Engineer: A tyrosine on a helix marks this site on the target, a bacteriocin immunity protein from Lactobacillales. The binder is a nanobody of 119 residues.

Target sequence: MNKTFEKEEILNELYNLILDRNIRDWERQCLLHTKVQLENQGQLADELAKLEVTLRPLALRYNLTPKVAEFYQKISNSKLFGRGVGGII

Starting binder: EVQLVESGGGLVQAGGSLRLSCAASGFTSDLTIDGWYRQAPGKQRVVVASILDEDITTYANSVKGRFTISRDNAKNTVYLQMNSLKPEDTAVYYCARTYRKGKRTAVSWGQGTQVTVSS

A model of the two together, with the target as the first chain:
């Protein structure tokens, strides 16, 4: 449980981020896209890997809002993606 | 609590158009994620389109370019303009609103409206 994400839990976190007035519109667009894919039978690991790749250049430049950066760190640290995506110790 | 009432469904020939409306009541103070979903007989309910506020939209690939989601904040109403309809668009269409309730999120659903596209 602590090492894996449930799809429902991730969707709830996405909803909370998207509904936060303090994140940037382009961040909302990325998160909304991921939400739609997950709701349309998208595989959790695949969709989070795609989102991580999209956000990575901005995370590396510290150019994400704090709440989105926190979420990015969570998904980049997870073994849910399988090997290599968001890879971490 | 948020209540949603859909309208605008019906029978239409392939190639035709319909506009669905979803009137919301009971919650007006925060951002919401609004969406149109559909469920064909024997299939799972899937999202067709989502909108945040009036301008951030996302569509399922199967409807992109044919359907348009929009929202009128003054009327608290969400629309789905459906053009170039195909028989595979036949389904019960539901609107849903996701909103914050305390520290958690909640989803309210409409009752559904039937869309039938004949060949």
């Amino acid at each position: 449980m602590n090492k894996t994400f449930e799809k429902e839990e991730i969707l709830n976190e996405l909803y909370n981020l998207i509904l936060d007035r303090n994140i940037r519109d382009w961040e909302r667009q990325c998160l909304l896209h991921t939400k739609v894919q997950l709701e349309n039978q998208g595989q959790l690991a695949d969709e989070l890997a795609k989102l991580e790749v999209t956000l990575r250049p901005l995370a590396l430049r510290y150019n994400l809002t704090p709440k989105v950066a926190e979420f990015y760190q969570k998904i980049s640290n997870s073994k849910l993606f399988g090997r290599g995506v968001g890879g971490i110790i | 609590e948020v209540q949603l009432v859909e309208s605008g469904g019906g029978l239409v020939q392939a190639g035709g158009s319909l506009r669905l409306s979803c009137a919301a009541s009971g919650f007006t103070s925060d951002l919401t994620i609004d969406g149109w979903y559909r469920q064909a007989p024997g299939k799972q309910r899937v999202v067709v389109a989502s909108i945040l506020d009036e301008d951030i939209t996302t569509y399922a690939n199967s409807v992109k370019g044919r359907f348009t989601i929009s929202r009128d904040n003054a009327k608290n109403t969400v629309y789905l303009q459906m053009n170039s309809l195909k028989p595979e668009d036949t389904a019960v269409y539901y609107c849903a609103r996701t909103y914050r309730k305390g520290k958690r999120t909640a989803v309210s659903w409409g009752q559904g409206t039937q869309v039938t596209v004949s060949s």

How do they meet?

Analyst: Every structure and binding effect here is a computed estimate that only experiments could confirm. Numbering runs sequentially along each chain, not by an antibody scheme. The tyrosine, target Tyr15, lies against binder Ile33 in CDR1 and Thr98 and Thr105 in CDR3. CDR2 covers the target helix from Asp25 to Val36, and the framework reaches target Glu39 to Gln41. Each trial is compared with the parent sequence, the best design so far.

Engineer: Suppose the starting binder acquires p.Asp30Trp + p.Ile33Trp + p.Thr98Glu. Which way does binding move?

Analyst: Downward, the prediction says. In the parent sequence, CDR1's Asp30 grazes target Arg21, Ile33 nestles against target Tyr15, Ile18 and Leu19, and Thr98 touches the same tyrosine. The variant has no reliable pose. Bulk and charge may suit that hydrophobic patch poorly, but no one change can be blamed.

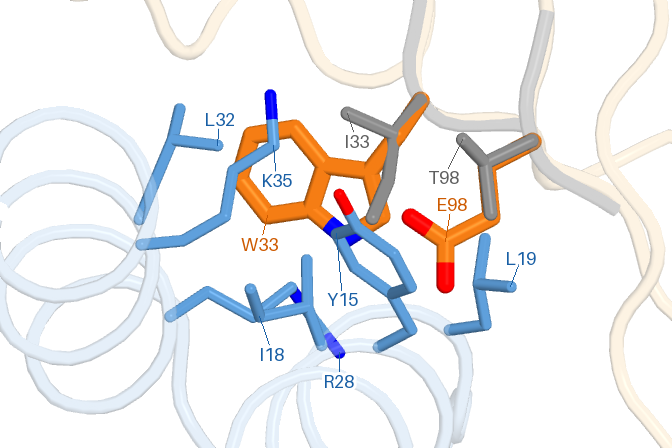
Changes p.Ile33Trp + p.Thr98Glu laid onto the earlier pose, with old side chains gray, new ones orange, and target residues, including Tyr15, Ile18 and Leu19, blue. In every panel, a dashed line is a polar contact in that particular model; the discussion ignores those that don't recur across predictions.

Engineer: If we swap in p.Thr98Ile, does the binder hold on any differently?

Analyst: Yes, it is predicted to hold on far better, and this becomes the parent sequence. Both side chains rest against target Tyr15, while binder Ser50 loses its packing with target Leu32. Replacing a hydroxyl with a larger hydrocarbon group plausibly gives the aromatic ring a better partner.

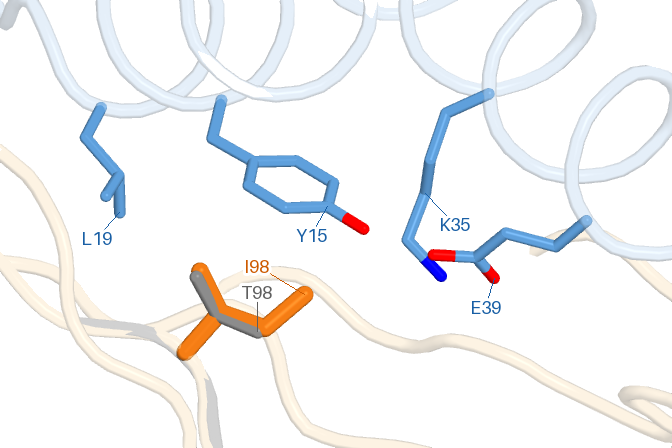
Change p.Thr98Ile with target Tyr15, Leu19, Lys35 and Glu39.

Engineer: I'm thinking about p.Leu31Met. Worth it?

Analyst: Probably not; binding is predicted to fall. Leu31 in CDR1 contacts target Leu19 and Arg21. Methionine keeps the first and adds a backbone hydrogen bond to target Tyr15, but loses the arginine. Branched leucine may fill this spot better than a flexible, straight chain.

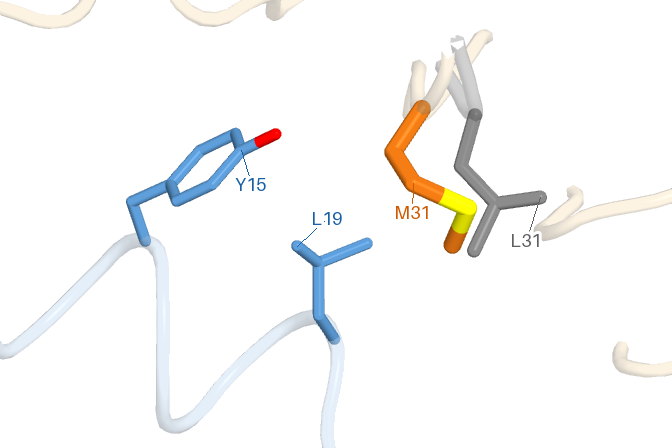
Change p.Leu31Met in the new pose, with target Tyr15 and Leu19.

Engineer: Claim: p.Lys103Gly makes a better binder than the parent sequence. Agree or disagree?

Analyst: Disagree; modelled binding is far worse. Lys103 in CDR3 only brushes target Asn16, and glycine only brushes target Asn12. Yet the pose shifts, and despite some new contacts elsewhere, framework Tyr37 loses its hydrogen bonds to target Lys35 and Glu39. Glycine may loosen the loop.

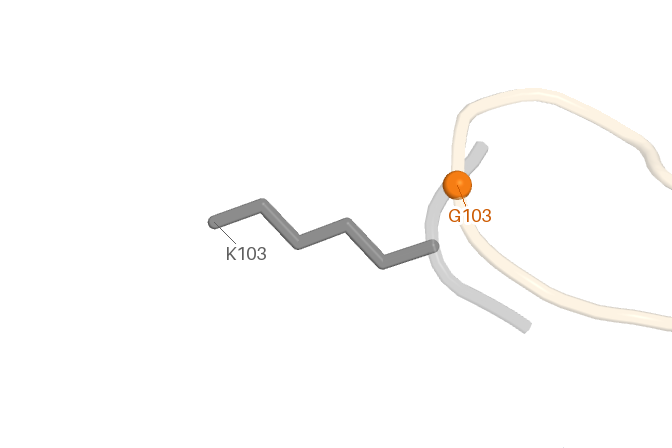
Change p.Lys103Gly, with the old binder laid onto the new pose.

Engineer: Any binding penalty from p.Ile33Val?

Analyst: Yes, a penalty is predicted. Valine keeps isoleucine's contacts with target Ile18 and Leu19 but no longer reaches target Tyr15. Being one carbon shorter, it probably leaves a gap beside the ring.

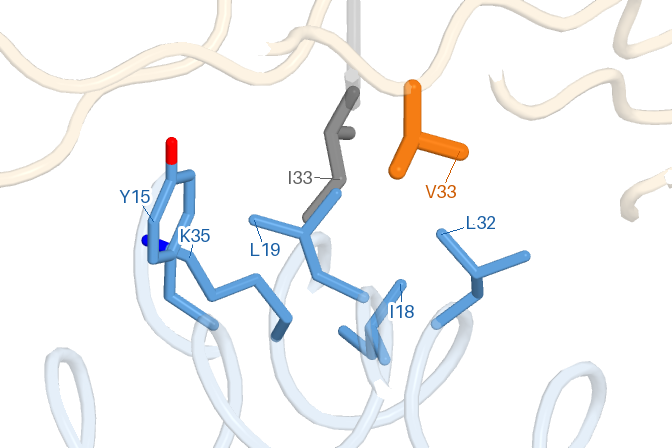
Change p.Ile33Val with target Tyr15, Ile18 and Leu19.

Engineer: A basic question: what does p.Ser50Thr + p.Leu52Asp + p.Arg100Gln do to affinity?

Analyst: It sharply reduces predicted affinity. In CDR2, Ser50 hydrogen-bonds to target Lys35, and Leu52 lies against target Ile18 and Arg28. CDR3's Arg100 bonds to the backbone of target Asn16 and leans on target Leu19. No dependable pose emerges for the variant. Burying aspartate could be costly, though this trial doesn't isolate it.

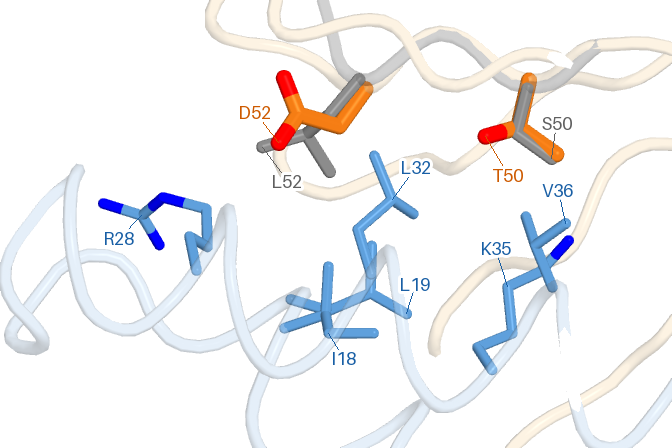
Changes p.Ser50Thr + p.Leu52Asp laid onto the earlier pose, with target Ile18, Arg28 and Lys35.

Engineer: If the parent sequence acquires p.Thr105Gln, where does binding go?

Analyst: Steeply downward, by the prediction. Thr105 hydrogen-bonds to target Asn12 and touches target Tyr15 and Asn16. Glutamine retains only the tyrosine contact, and binder Tyr37 loses its bonds to target Lys35 and Glu39. The longer side chain may fit poorly against this helix.

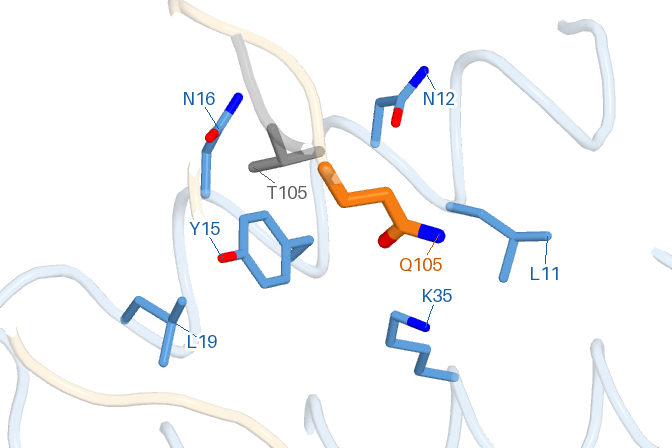
Change p.Thr105Gln with target Asn12, Tyr15 and Asn16.

Engineer: With p.Leu31Trp swapped in, is the hold any different?

Analyst: Yes, the computed hold is much weaker. Leucine fits against target Leu19 and Arg21, whereas the tryptophan variant cannot be placed with confidence. Taken with the methionine result, this suggests a spot that favors leucine's shape over hydrophobicity alone.

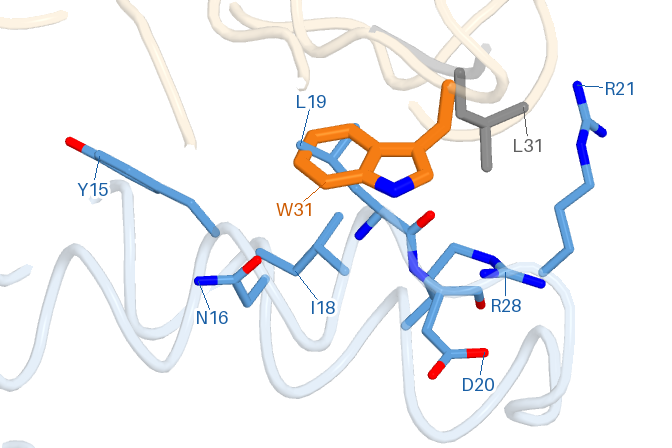
Change p.Leu31Trp laid onto the earlier pose, with target Leu19 and Arg21.

Engineer: Is p.Ile98Val + p.Tyr99Arg + p.Lys103Gly worth making?

Analyst: Probably not; a large fall in binding is predicted. In the parent's CDR3, Ile98 sits against target Tyr15, while Tyr99 and Lys103 skim target Leu19 and Asn16, respectively. The variant gives no trustworthy pose. The glycine is already unfavorable alone, but the other changes may contribute.

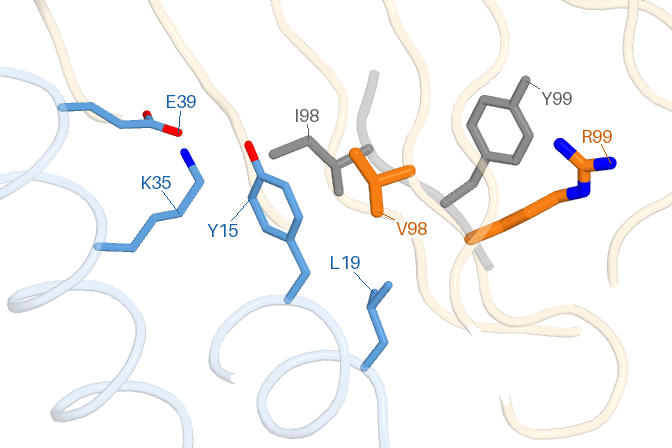
Changes p.Ile98Val + p.Tyr99Arg with target Tyr15 and Leu19.

Engineer: Claim: p.Ile98Met + p.Arg100Phe + p.Thr105Asn beats the parent sequence. Agree?

Analyst: Disagree; it is expected to bind worse. Met98 keeps target Tyr15 and adds target Lys35, and Asn105 adds a hydrogen bond to target Asn16. Phe100 lies on target Asn16 and Leu19 without arginine's bond to the backbone. Amid other gains, binder Ile33 loses target Tyr15, and binder Ser50 its bond to target Lys35. Those losses may outweigh the additions.

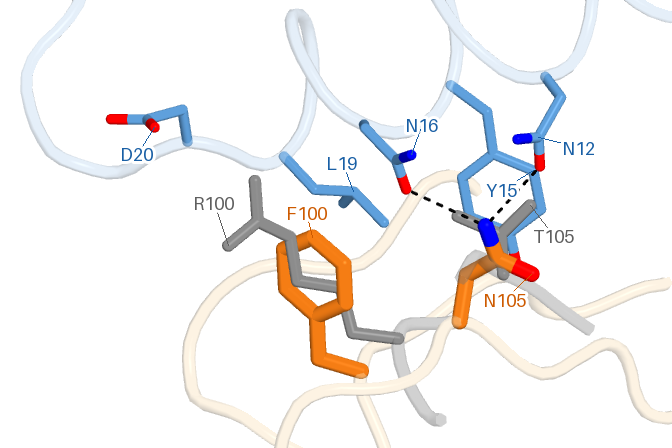
Changes p.Arg100Phe + p.Thr105Asn with target Asn12, Asn16 and Leu19.

Engineer: Does p.Arg100Tyr carry a binding penalty?

Analyst: Yes, a large predicted one. Tyrosine preserves arginine's contact with target Leu19 and its bond to the backbone of target Asn16, and adds packing there, so local contacts don't explain it. The ring may disturb the wider fit: binder Tyr37 loses its bond to target Lys35, and binder Val47 and Ile56 part from target Val36 and Gln29, respectively.

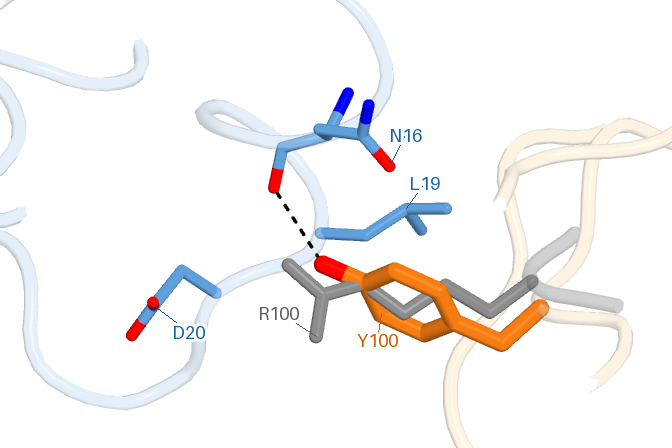
Change p.Arg100Tyr with target Asn16, Leu19 and Asp20.

Engineer: What does p.Asp30Trp + p.Leu52Trp + p.Arg100Tyr do to affinity?

Analyst: It greatly reduces computed affinity. The original residues meet target Arg21 lightly, along with target Ile18, Arg28, Asn16 and Leu19. With these large rings in their place, the pose is too uncertain to read. Tyr100 is unfavorable by itself, so the tryptophans' share is unknown.

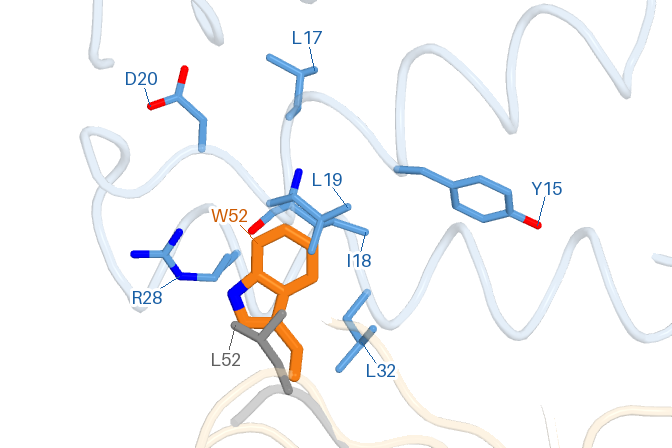
Change p.Leu52Trp laid onto the earlier pose, with target Ile18, Arg28 and Leu32.

Engineer: Imagine the parent sequence acquires p.Ser29Pro + p.Thr57Ile + p.Arg100Lys. Which way does binding move?

Analyst: Upward, the prediction says, and all three are carried forward. Position 29 in CDR1 has no steady target contact before or after, though proline might stiffen the loop. In CDR2, Thr57 grazes target Gln29 and Leu32, while Ile57 makes a backbone hydrogen bond to that glutamine. Lys100 gives up arginine's hydrogen bond and lies along target Asn16 and Leu19, despite the like charge of target Lys67 nearby. Framework Val46 and Val47 also gain contacts. The credit cannot be assigned to any one change.

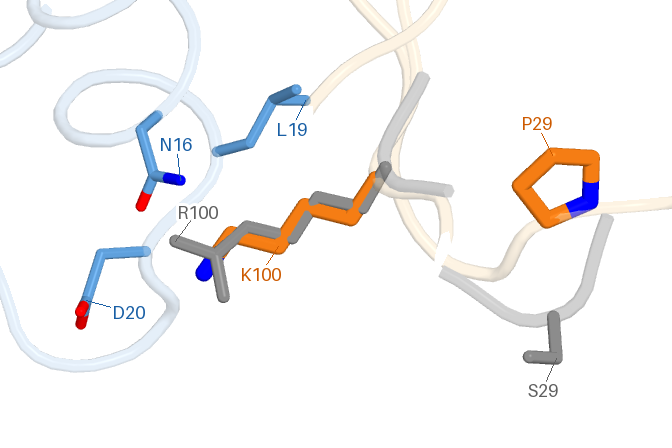
Changes p.Ser29Pro + p.Arg100Lys with target Asn16, Leu19 and Asp20.

Engineer: If we swap in p.Ile57Thr + p.Lys100Arg + p.Thr105Ile, does it hold differently?

Analyst: Not really; predicted binding is about the same, so the parent sequence stays. Thr57 keeps the backbone bond to target Gln29, which therefore doesn't require isoleucine. Arg100 trades lysine's packing for hydrogen bonds to target Asn16. Ile105 touches target Tyr15 and Asn16, as threonine does in this parent. The changes could be neutral or could cancel out.

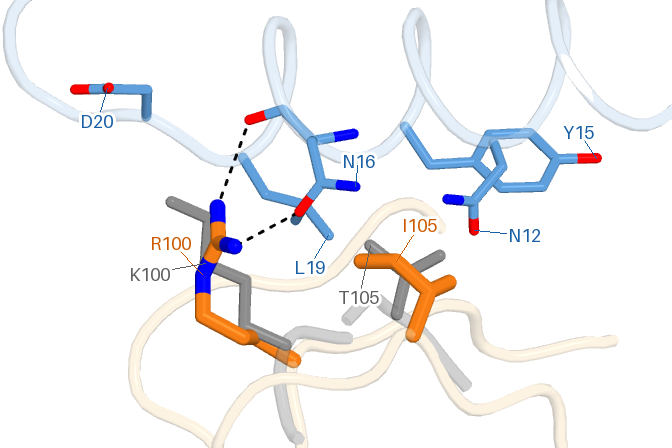
Changes p.Lys100Arg + p.Thr105Ile with target Tyr15, Asn16 and Leu19.

Engineer: How about p.Thr58Val? Worth it?

Analyst: Probably not; binding is predicted to drop heavily. Thr58 in CDR2 hydrogen-bonds to target Gln29 and rests against target Leu32 and Val36. Valine instead meets target Arg28 and Gln29 in a different pose. The two side chains are nearly the same shape, which points to the hydroxyl as an anchor.

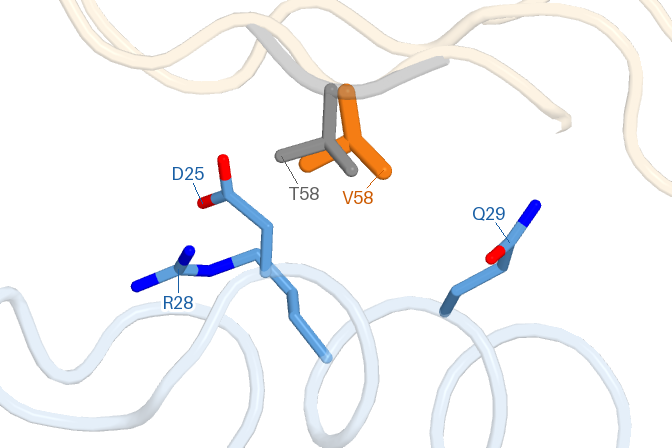
Change p.Thr58Val in the new pose, with target Asp25, Arg28 and Gln29.

Engineer: Claim: p.Ile98Val alone improves on the parent sequence. Agree or disagree?

Analyst: Disagree; it is modelled to bind far worse. Valine still touches target Tyr15, but binder Ile33 no longer does. Binder Tyr37 also loses its bond to target Lys35, and binder Val46 its contact with target Asn40. Since valine and threonine both trail isoleucine, reach seems to matter here, beyond being nonpolar.

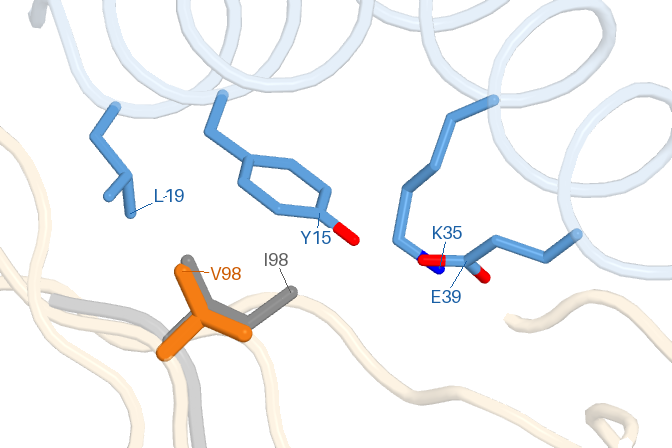
Change p.Ile98Val with target Tyr15, Leu19, Lys35 and Glu39.

Engineer: Any penalty from p.Leu52Val?

Analyst: None; it's a predicted bonus, and it joins the parent sequence. Leu52 contacts target Ile18, whereas valine settles against target Arg28 and Leu32. The compact nonpolar side chain may let CDR2 sit more comfortably on their helix.

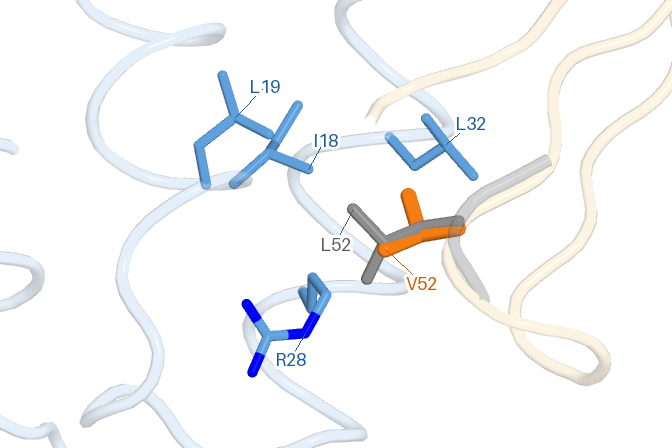
Change p.Leu52Val with target Ile18, Arg28 and Leu32.

Engineer: Put simply, what does p.Tyr99Gly do to affinity?

Analyst: It cuts expected affinity severely. Tyr99 only skims target Leu19, and glycine makes no lasting contact, yet the binder takes a different pose. So small a contact hardly explains the loss. The tyrosine may support CDR3's shape, which glycine would relax.

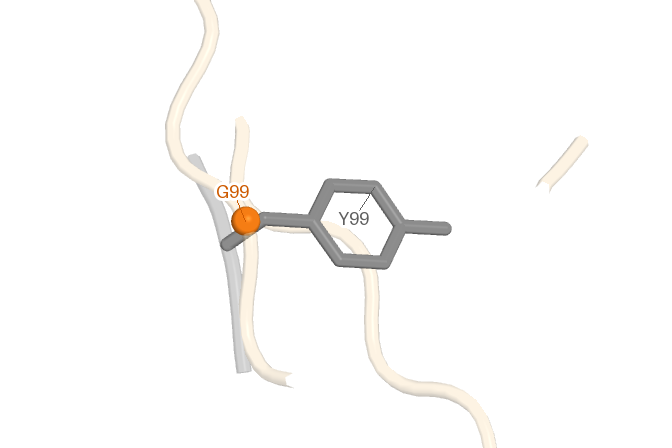
Change p.Tyr99Gly, with the old binder laid onto the new pose.

Engineer: Suppose the parent sequence acquires p.Leu31Asp + p.Ile56Leu + p.Tyr59Gln. Where does binding go?

Analyst: Far downward in the prediction, with a different pose. Asp31 replaces leucine's packing against target Leu19 and Arg21 with a backbone bond to target Tyr15. In CDR2, Ile56 spans target Asp25, Arg28 and Gln29, while Leu56 meets target Arg21 and Arg28. Tyr59 brushes target Val36, while Gln59 bonds through its backbone to target Gln29. Losing Leu31 is a plausible cause, given its other substitutions, but isn't isolated here.

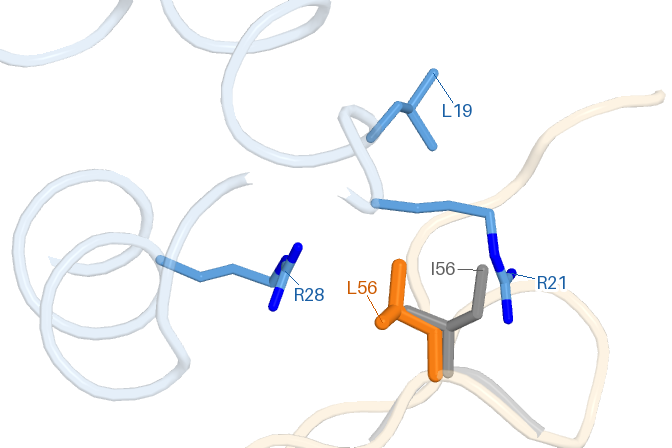
Change p.Ile56Leu in the new pose, with target Leu19, Arg21 and Arg28.

Engineer: Which design comes out best overall?

Analyst: The one carrying p.Ser29Pro + p.Leu52Val + p.Thr57Ile + p.Thr98Ile + p.Arg100Lys. It is predicted to bind far better than the start, with a confidently modelled interface.

Final binder: EVQLVESGGGLVQAGGSLRLSCAASGFTPDLTIDGWYRQAPGKQRVVVASIVDEDIITYANSVKGRFTISRDNAKNTVYLQMNSLKPEDTAVYYCARIYKKGKRTAVSWGQGTQVTVSS

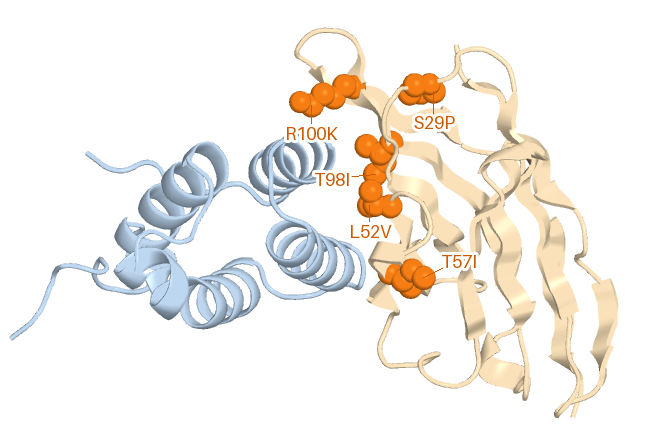
The whole final complex, with the target pale blue, the binder pale orange, and side chains that differ from the start as orange spheres.

Engineer: So what does this target want from a binder?

Analyst: The predictions favor closely fitted, branched hydrocarbon side chains around target Tyr15 and Leu19: isoleucine at binder positions 33 and 98, and leucine at 31. Nearby, they accept lysine or arginine at 100 and compact threonine at 105, where isoleucine is tolerated in combination. Binder Asp30 forms a salt bridge with target Arg21 in the final model, though its value is never isolated.

Along the target helix bearing Arg28, Gln29 and Leu32, they favor a small nonpolar valine at binder position 52 and threonine's hydroxyl at 58. Framework Tyr37 also looks important, since several weaker predicted binders lose its hydrogen bond to target Lys35.

In the binder, they argue against shortening Ile33 or Ile98, placing an aromatic ring at 31 or 100, lengthening 105 to glutamine, and putting glycine at 99 or 103, even though those two positions scarcely reach the target.